User: I have two sequences to work from.
Target, annotated as a serine/threonine protein kinase from an unclassified Streptomyces, possibly one domain of it: MRLRRPASTAAAAVAIAAATALAASPAHAAEQWITFSYESPSGGWGYSTVTTGTSLKQLTCDQGTPDGLRTVSHLTMPNGNVHTLHASQGSGKCIDGSYSPMRGTYTLRVCLRNGAYGTDRHCDQNTFQY
Starting binder, a nanobody: QVQLQESGGGTVQPGGSLKLSCSAAPEIFSKAYAMGWFRQAPGQEREFVAGIFSKGGFPYYADSVKGRFTISRDNAMNAVYLQMNSVKAEDTAVYYCAALLGKRSFNTASNYDYWGQGTQVTVSS

Modelled complex:
Amino acid sequence: MRLRRPASTAAAAVAIAAATALAASPAHAAEQWITFSYESPSGGWGYSTVTTGTSLKQLTCDQGTPDGLRTVSHLTMPNGNVHTLHASQGSGKCIDGSYSPMRGTYTLRVCLRNGAYGTDRHCDQNTFQY
Amino acid sequence: QVQLQESGGGTVQPGGSLKLSCSAAPEIFSKAYAMGWFRQAPGQEREFVAGIFSKGGFPYYADSVKGRFTISRDNAMNAVYLQMNSVKAEDTAVYYCAALLGKRSFNTASNYDYWGQGTQVTVSS
């Protein structure tokens, strides 16, 4: 994996001190996206992130007031495959998955659910390009 | 008119602490999906440090600062803060406050819609 940097706003930078710290160069900066569920009436909610890199990481976390609901994320990949994760171990607990990255359109949807086979509720989603 | 204004930069010894502030115009603060802190050391691109999302005031941190920095917000003051503890030489940079209005990648500087002027933090003995 190599180094490509997006052009940022203006700052002309000179890498004098940073060169003394490290020999490594180059990786693309990992990008991250987040989707939050809506809050349940009891105050439970959750979120999921997607982080790019040499693999693509889907992290899903339950949050908020413990309410017996799990957080469920659905990551739709550019090829249409869907990866579903359940954060079912209580508020503040997370689960992850890792996949081969691909360029294209992703949809990251996050919902709350009662049990593994219940109906998705309180869903929101983010559609993004990578 | 000034839309985001950082303050609180300065020189600090390794292991020390410093608190940065960002004052935002009310219309930017109320519309922001996230407020974020980025930093830029000489010869480097701007890098994400921490963000705080309007959803629940939820904070999110770059791995390099987790456990050392704390982001917070004050809705009455339209302000965001970065408490920097246990600072290291590698934290030396210009720190920028920024606002993200859309649900784009939150750690990608080019997605941010409004920027402050930056405040210098220098970690030196």
């Amino acid at each position: 994996m190599r180094l490509r940097r997006p052009a940022s706003t203006a700052a002309a930078a000179v890498a004098i001190a940073a060169a003394t710290a490290l020999a490594a160069s180059p990786a693309h900066a990992a990008e991250q996206w987040i989707t939050f569920s809506y809050e349940s009436p009891s105050g439970g909610w959750g979120y999921s992130t997607v982080t790019t890199g040499t693999s693509l990481k889907q992290l899903t976390c339950d949050q908020g007031t413990p309410d017996g609901l799990r957080t469920v994320s659905h990551l739709t990949m550019p090829n249409g495959n869907v990866h579903t994760l359940h954060a079912s171990q209580g508020s503040g607990k997370c689960i992850d998955g890792s996949y081969s990255p691909m360029r294209g359109t992703y949809t990251l949807r996050v919902c709350l659910r009662n049990g593994a086979y219940g109906t998705d509720r309180h869903c929101d989603q983010n559609t993004f390009q990578y | 008119q000034v839309q985001l204004q950082e303050s609180g930069g300065g020189t600090v010894q390794p292991g020390g602490s410093l608190k940065l502030s960002c004052s935002a115009a009310p219309e930017i603060f109320s519309k922001a999906y996230a407020m974020g802190w980025f930093r830029q050391a000489p010869g480097q691109e701007r890098e994400f440090v921490a963000g705080i999302f309007s959803k629940g005031g939820f904070p999110y941190y770059a791995d390099s600062v987790k456990g050392r920095f704390t982001i917070s917000r004050d809705n009455a003051m339209n302000a965001v803060y970065l408490q920097m503890n246990s600072v290291k030489a590698e934290d030396t940079a210009v720190y920028y406050c920024a606002a993200l209005l859309g649900k784009r990648s939150f750690n990608t500087a080019s997605n941010y819609d409004y920027w402050g002027q930056g405040t210098q933090v220098t970690v030196s003995s």
Where does the binder sit, and how far can the answers be trusted?

Model: Residues are counted straight along each chain as shown, not by an antibody scheme. The site is mostly strands: target E31 to I34, F36, W45, Y47, T49, L59 and D124 to N126, with A30 and S37 to E39 in loops. Target I34, F36, W45 and Y47 form a greasy, largely aromatic patch, which the binder's CDR2 covers. CDR3 runs along target A30 to I34 and reaches D124, an acidic residue. As for trust, the structures are modelled, and the verdicts on binding only reflect how good each interface looks to a predictor; no experiment stands behind either.

User: Round one joins two edits, F53→Y/A109→G. What do the old residues do?

Model: F53, in CDR2, lies against target I34 and F36. A109, in CDR3, has no steady contact with the target. The pair is far less likely to bind, by the model, so the reference stays as it was. The new contacts are too uncertain to read. Tyrosine adds a polar hydroxyl where the old ring met greasy side chains, which may be part of the problem, but two edits changed at once.

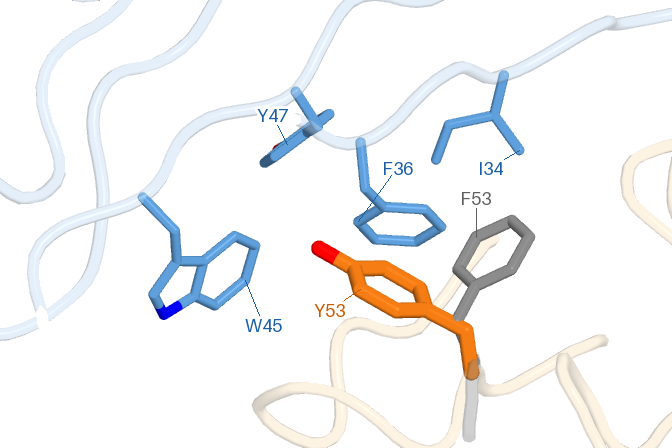
Close-up of F53→Y, old side chain in gray and new one in orange, with target I34, F36, W45 and Y47 in blue. The close-ups each come from a single predicted structure, whose polar contacts are dashed; the text counts only contacts that most of the models share.

User: Round two makes F53→Y alone. Does A109 matter to the result?

Model: The starting contacts are the same: F53 against target I34 and F36. On its own, the edit still makes binding far less likely, by the model, and the reference is kept. So F53→Y is enough for a large drop without any change at A109. The model again settles on no dependable placement for Y53. The added hydroxyl, the only difference between the two side chains, is the likely culprit.

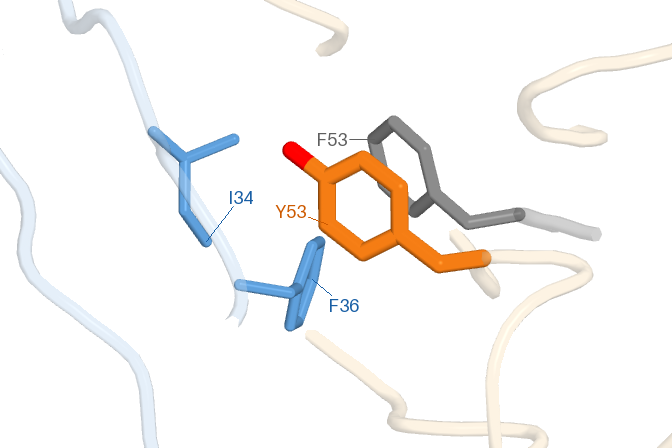
Close-up of F53→Y with target I34 and F36.

User: Round three moves to CDR3 with N107→G. What is at stake there?

Model: The N107 side chain hydrogen-bonds to the backbone of target A30 and Q32 and to the Q32 side chain, and it also rests against E31 and Q32. With glycine, predicted binding is reduced, a plain drop rather than a drastic one, and the reference stands. G107 keeps only slight contact with target A30 and Q32, and the modelled pose moves. Glycine has no side chain to make those bonds, which probably explains the loss.

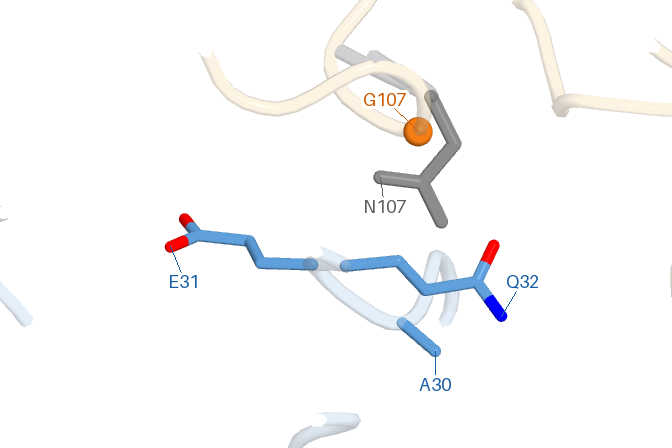
Close-up of N107→G with target A30, E31 and Q32.

User: Round four pairs F58→I with N107→Y.

Model: F58, in CDR2, spans the whole greasy patch: target I34, F36, W45 and Y47. N107 has the hydrogen bonds just described. Predicted affinity falls a long way, and the reference doesn't change. Neither new residue has a contact that can be read with confidence. Isoleucine is greasy but lacks a ring, and tyrosine is much bulkier than asparagine; either could hurt, and this round can't say which does.

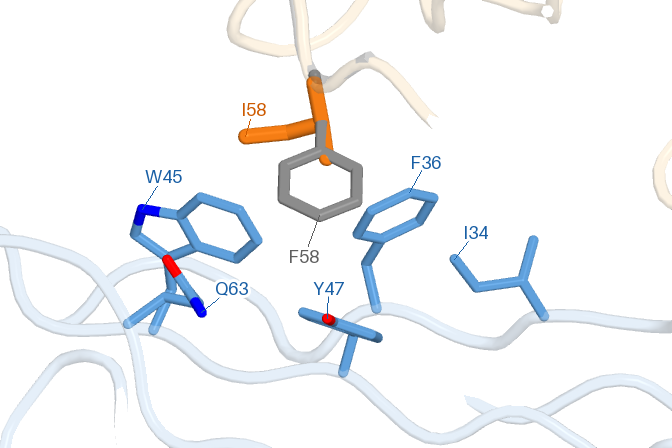
Close-up of F58→I, laid onto the earlier design's pose, with target I34, F36, W45, Y47 and Q63.

User: Round five is F53→Y/F106→S. What does F106 do?

Model: F106, in CDR3, pairs backbone to backbone with target Q32, while its ring covers Q32, W33 and I34. F53 still sits on I34 and F36. The double edit is predicted to bind far more weakly, so the reference holds. Here Y53 does keep I34 and F36, but S106 has only a faint contact with Q32. The pose shifts, S105 comes away from W33, and N107 loses its bond to the Q32 side chain. Serine is small and polar, a poor stand-in for a large ring, though F53→Y is already harmful alone.

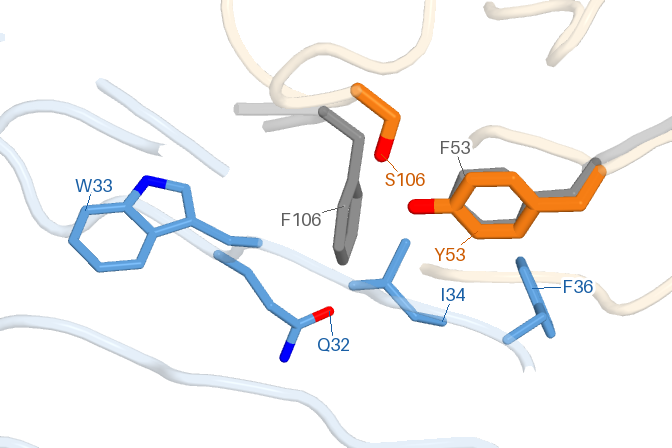
Close-up of F53→Y/F106→S with target Q32, W33, I34 and F36.

User: Round six puts leucine at two CDR2 positions, F53→L/F58→L.

Model: Both phenylalanines lie on the greasy patch, F53 on target I34 and F36, F58 on those two plus W45 and Y47. By the model, this version is far less likely to bind, and the reference remains. L53 holds its two contacts, but L58 keeps only Y47. In the shifted pose, Y33 gains I34 and F36, while F106 loses W33 and N107 loses the Q32 side chain. Leucine is greasy but smaller and not aromatic, so lost coverage is a fair guess, without saying which position matters more.

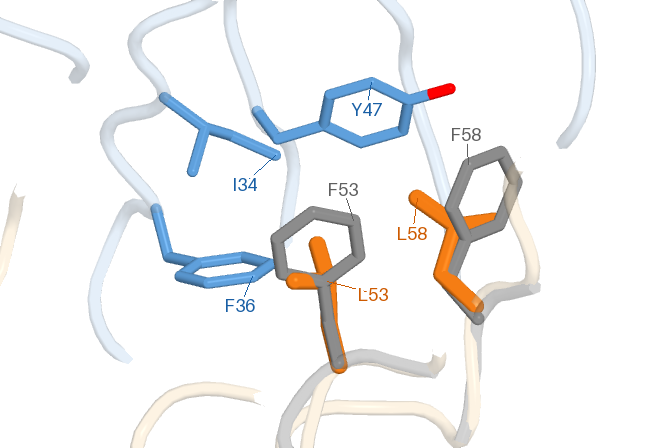
Close-up of F53→L/F58→L, with the old binder laid onto the new pose and target I34, F36 and Y47 drawn.

User: Round seven is K103→T/S105→H, both in CDR3.

Model: K103 forms a salt bridge with target D124, and its backbone hydrogen-bonds to N126. The S105 side chain bonds to the backbone of Q32 and touches W33. Predicted affinity drops sharply, leaving the reference in place. The contacts of T103 and H105 can't be read reliably. Threonine carries no charge to pair with D124, which likely costs something; the share due to histidine is unknown.

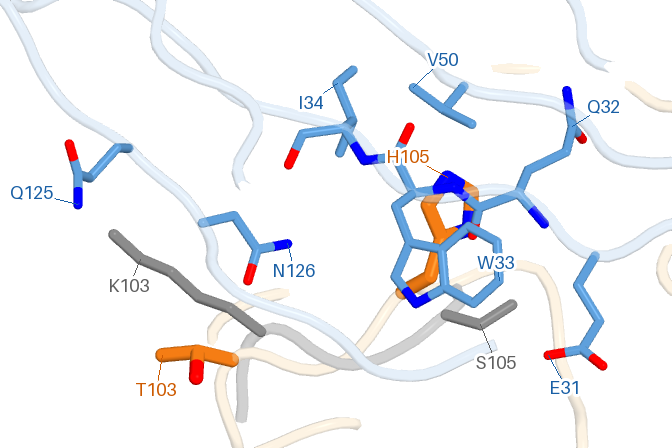
Close-up of K103→T/S105→H, laid onto the earlier design's pose, with target E31, Q32, W33, I34, V50, Q125 and N126.

User: Round eight takes Y60→N with S105→F.

Model: Y60, in CDR2, hydrogen-bonds to target Q32 and lies on T49. S105 bonds to the Q32 backbone and touches W33. The result is a large fall in predicted binding, and the reference carries on. The model offers no trustworthy contacts for N60 or F105. Phenylalanine can't make the side-chain hydrogen bond that serine does, a probable cost, but asparagine's effect is mixed in with it.

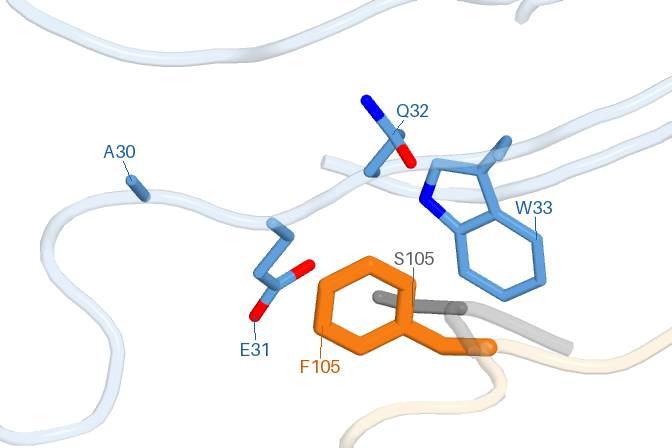
Close-up of S105→F with target A30, E31, Q32 and W33.

User: Round nine is F53→S/Y60→R.

Model: F53 covers target I34 and F36; Y60 bonds to Q32 and rests on T49. This pair, too, is far less likely to bind, by the model, so the reference is unchanged. The new contacts are left unresolved. Serine is too small and polar to replace a ring on a greasy surface, a likely handicap, while the part played by arginine can't be separated.

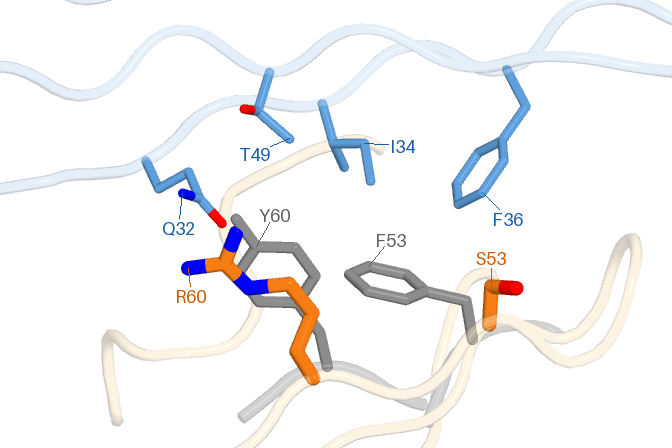
Close-up of F53→S/Y60→R with target Q32, I34, F36 and T49.

User: Round ten swaps one large ring for a larger one, F106→W.

Model: F106 has its backbone pairing with target Q32 and its ring over Q32, W33 and I34. Predicted binding is reduced, plainly but not drastically, and the reference stays. W106 now bonds to the Q32 backbone through its side chain and touches only Q32. The pose shifts: K103 gains a hydrogen bond to N126, while S105 leaves W33. Tryptophan is aromatic too, so its extra bulk may be what fits badly.

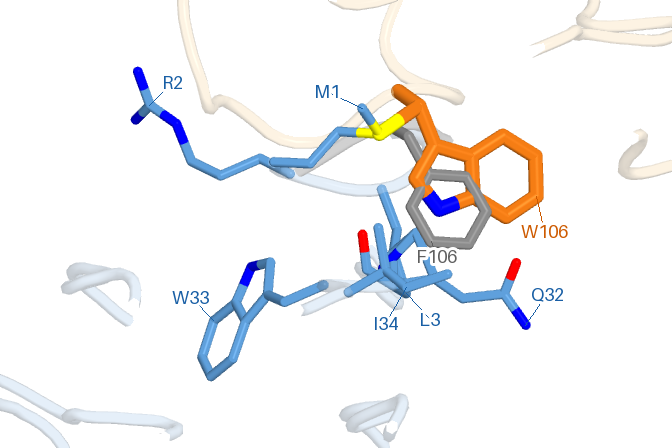
Close-up of F106→W with target M1, R2, L3, Q32, W33 and I34.

User: Round eleven is R104→M/F106→K.

Model: R104 makes only slight contact with target W33, whereas F106 is the well-buried neighbor over Q32, W33 and I34. The double edit is predicted to bind much more weakly, and the reference is retained. Neither new side chain can be placed with confidence. A charged lysine is a poor match for the greasy contacts of F106, which may account for much of the drop, though R104→M isn't tested alone.

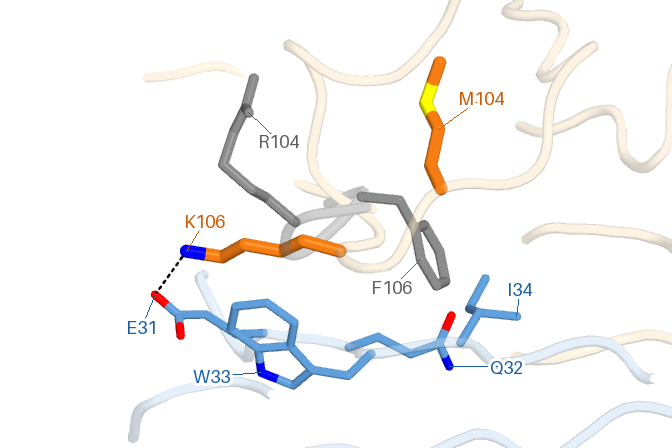
Close-up of R104→M/F106→K with target E31, Q32, W33 and I34.

User: Round twelve goes back to CDR2 with K55→R/F58→L.

Model: K55 lies against target F36, and F58 spans I34, F36, W45 and Y47. This pair is more likely to bind, by the model, and becomes the new reference, with R55 and L58 carried forward. R55 touches F36 and Y38, bonds to the S37 backbone and forms a salt bridge with D124. L58 keeps F36 and Y47, and Y33 gains I34 and F36. The new charge pairing with D124 is a plausible reason, but the two edits aren't separated.

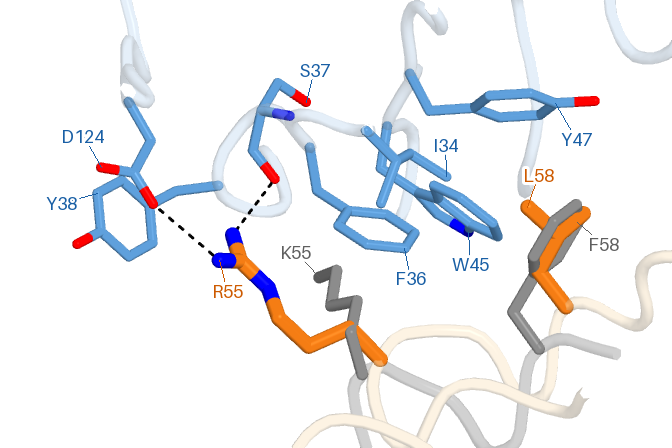
Close-up of K55→R/F58→L with target I34, F36, S37, Y38, W45, Y47 and D124.

User: Round thirteen, on that new reference, is F53→L/F106→L.

Model: F53 still covers target I34 and F36, and F106 still pairs with Q32 and covers Q32, W33 and I34. Predicted affinity falls heavily, so the reference stands. L53 keeps both contacts. L106 keeps the backbone pairing but touches only I34. CDR3 picks up new contacts, R104 with W33 and both S105 and T108 with E31, yet L58 leaves F36 and Y60 loses Q32. Replacing two rings with smaller side chains probably costs coverage; the split between them is unknown.

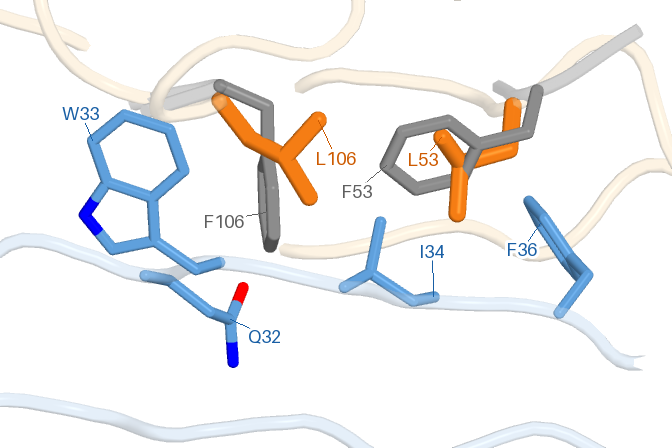
Close-up of F53→L/F106→L with target Q32, W33, I34 and F36.

User: Round fourteen is G56→F, a single edit in CDR2.

Model: G56 has only a slight contact with target W45. With phenylalanine, predicted binding is improved, and F56 joins the reference. The new ring lies against F36, E39 and W45, though Y33 gives up its contact with F36. An aromatic side chain beside two aromatic target residues likely adds greasy contact that glycine couldn't supply.

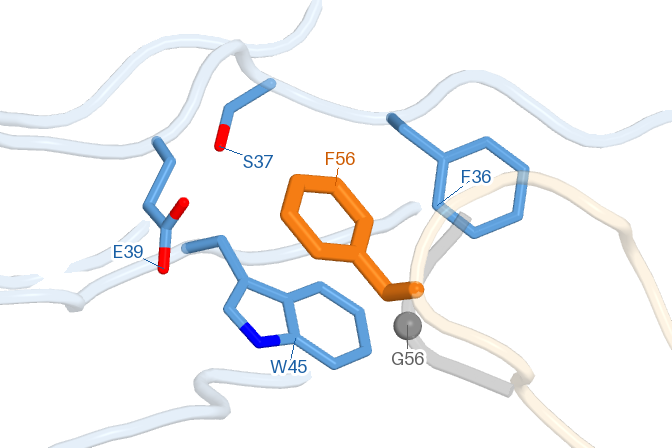
Close-up of G56→F with target F36, S37, E39 and W45.

User: Round fifteen returns to CDR3 with N107→F.

Model: N107 still bonds to the backbone of target A30 and Q32 and to the Q32 side chain, and touches E31 and Q32. The edit makes binding far less likely, by the model; the reference doesn't move. F107 rests on Q32 but makes none of the hydrogen bonds, and Y60 loses its bond to Q32 as well. Phenylalanine has size but no polar group, so the lost bonds are the likely reason.

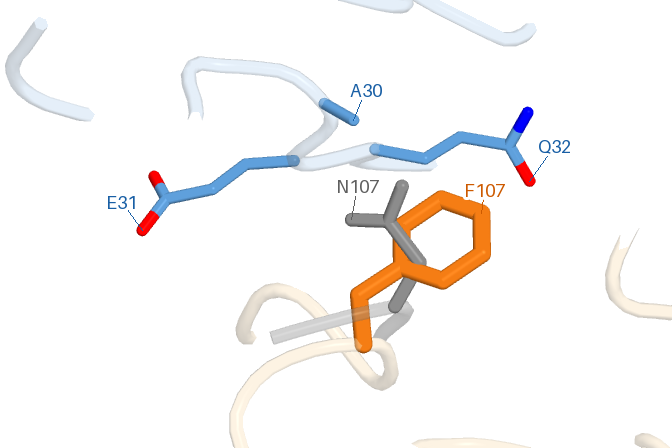
Close-up of N107→F with target A30, E31 and Q32.

User: Round sixteen is Y33→E/L58→P.

Model: Y33, in CDR1, bonds to the backbone of target I34 and lies on its side chain. L58 now touches F36, W45 and Y47. The pair is predicted to bind far more weakly, and the reference is kept. E33 has no steady contact with the target, and P58 keeps W45 and Y47 but not F36. A charged glutamate suits a greasy neighbor badly, a likely part of the loss, with proline's share unresolved.

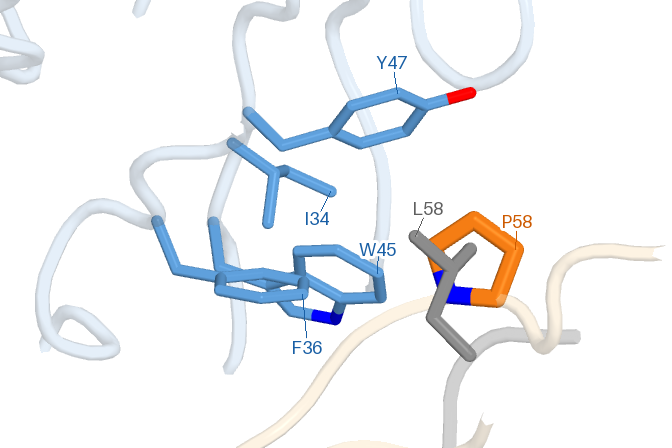
Close-up of L58→P with target I34, F36, W45 and Y47.

User: Round seventeen is F56→L/F106→I.

Model: F56 lies on target F36, E39 and W45; F106 pairs with Q32 and covers Q32, W33 and I34. Predicted binding is strongly reduced, and the reference remains. The model gives no reliable contacts for L56 or I106. Both edits trade a ring for a smaller greasy side chain, so lost aromatic surface may be to blame, at one position or both.

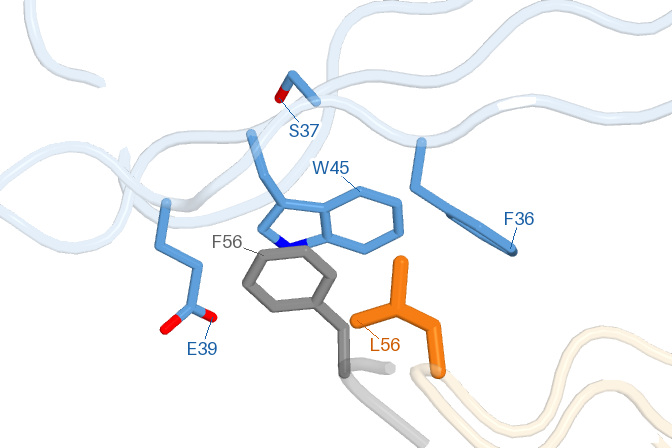
Close-up of F56→L with target F36, S37, E39 and W45.

User: Round eighteen is Y60→W/S110→A.

Model: Y60 bonds to target Q32 and rests against it, while S110, in CDR3, has no steady contact. The pair is predicted to bind more tightly, and both edits enter the reference. W60 keeps a hydrogen bond to Q32 and now lies on Y47 and T49. A110 still touches nothing steadily, so the contacts show no role for it. The larger aromatic surface of tryptophan is the likelier source of the gain, though W60 isn't tested alone.

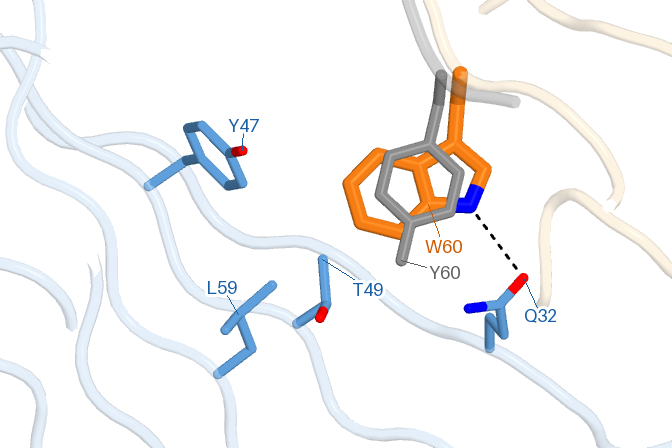
Close-up of Y60→W with target Q32, Y47, T49 and L59.

User: Where does that leave the design?

Model: That was the last round, so its reference is the best design overall. It carries K55→R, G56→F, F58→L, Y60→W and S110→A, and is far more likely to bind than the start, by the model.
Final binder: QVQLQESGGGTVQPGGSLKLSCSAAPEIFSKAYAMGWFRQAPGQEREFVAGIFSRFGLPWYADSVKGRFTISRDNAMNAVYLQMNSVKAEDTAVYYCAALLGKRSFNTAANYDYWGQGTQVTVSS

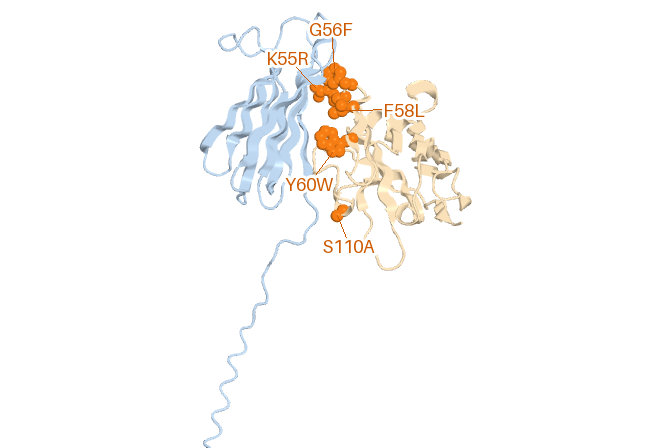
The whole final complex, target in pale blue and binder in pale orange, with the side chains that differ from the start as orange spheres.

User: So what does this target want from a binder?

Model: The predictions favor two things: a greasy, mostly aromatic CDR2 over target I34, F36, W45 and Y47, and a CDR3 that meets the edge around Q32 with specific polar contacts.

In CDR2, position 53 is best left as phenylalanine. Tyrosine alone brings a large predicted loss, and leucine and serine appear only in pairs that fare badly. Position 56 favors phenylalanine over glycine, shown by a single edit. Leucine at 58 is accepted alongside R55 but fails alongside L53, so its own value is open. Arginine at 55 looks useful for reaching D124, and tryptophan at 60 for covering Y47 and T49, though each arrived with a partner.

In CDR3, F106 is the residue to keep: tryptophan alone is worse, and serine, lysine, leucine and isoleucine all sit in losing pairs. N107 needs its polar side chain, since glycine and phenylalanine each lose alone. A small polar residue at 105 and a positive charge at 103 fit the contacts, but the evidence comes only from double edits. The same caution applies to keeping Y33 in CDR1.

What to avoid, then, is polar or charged groups facing the greasy patch, smaller side chains in place of F53 or F106, and any swap at N107 that gives up its hydrogen bonds. All of this is what the model prefers, and only an experiment could show whether the design binds.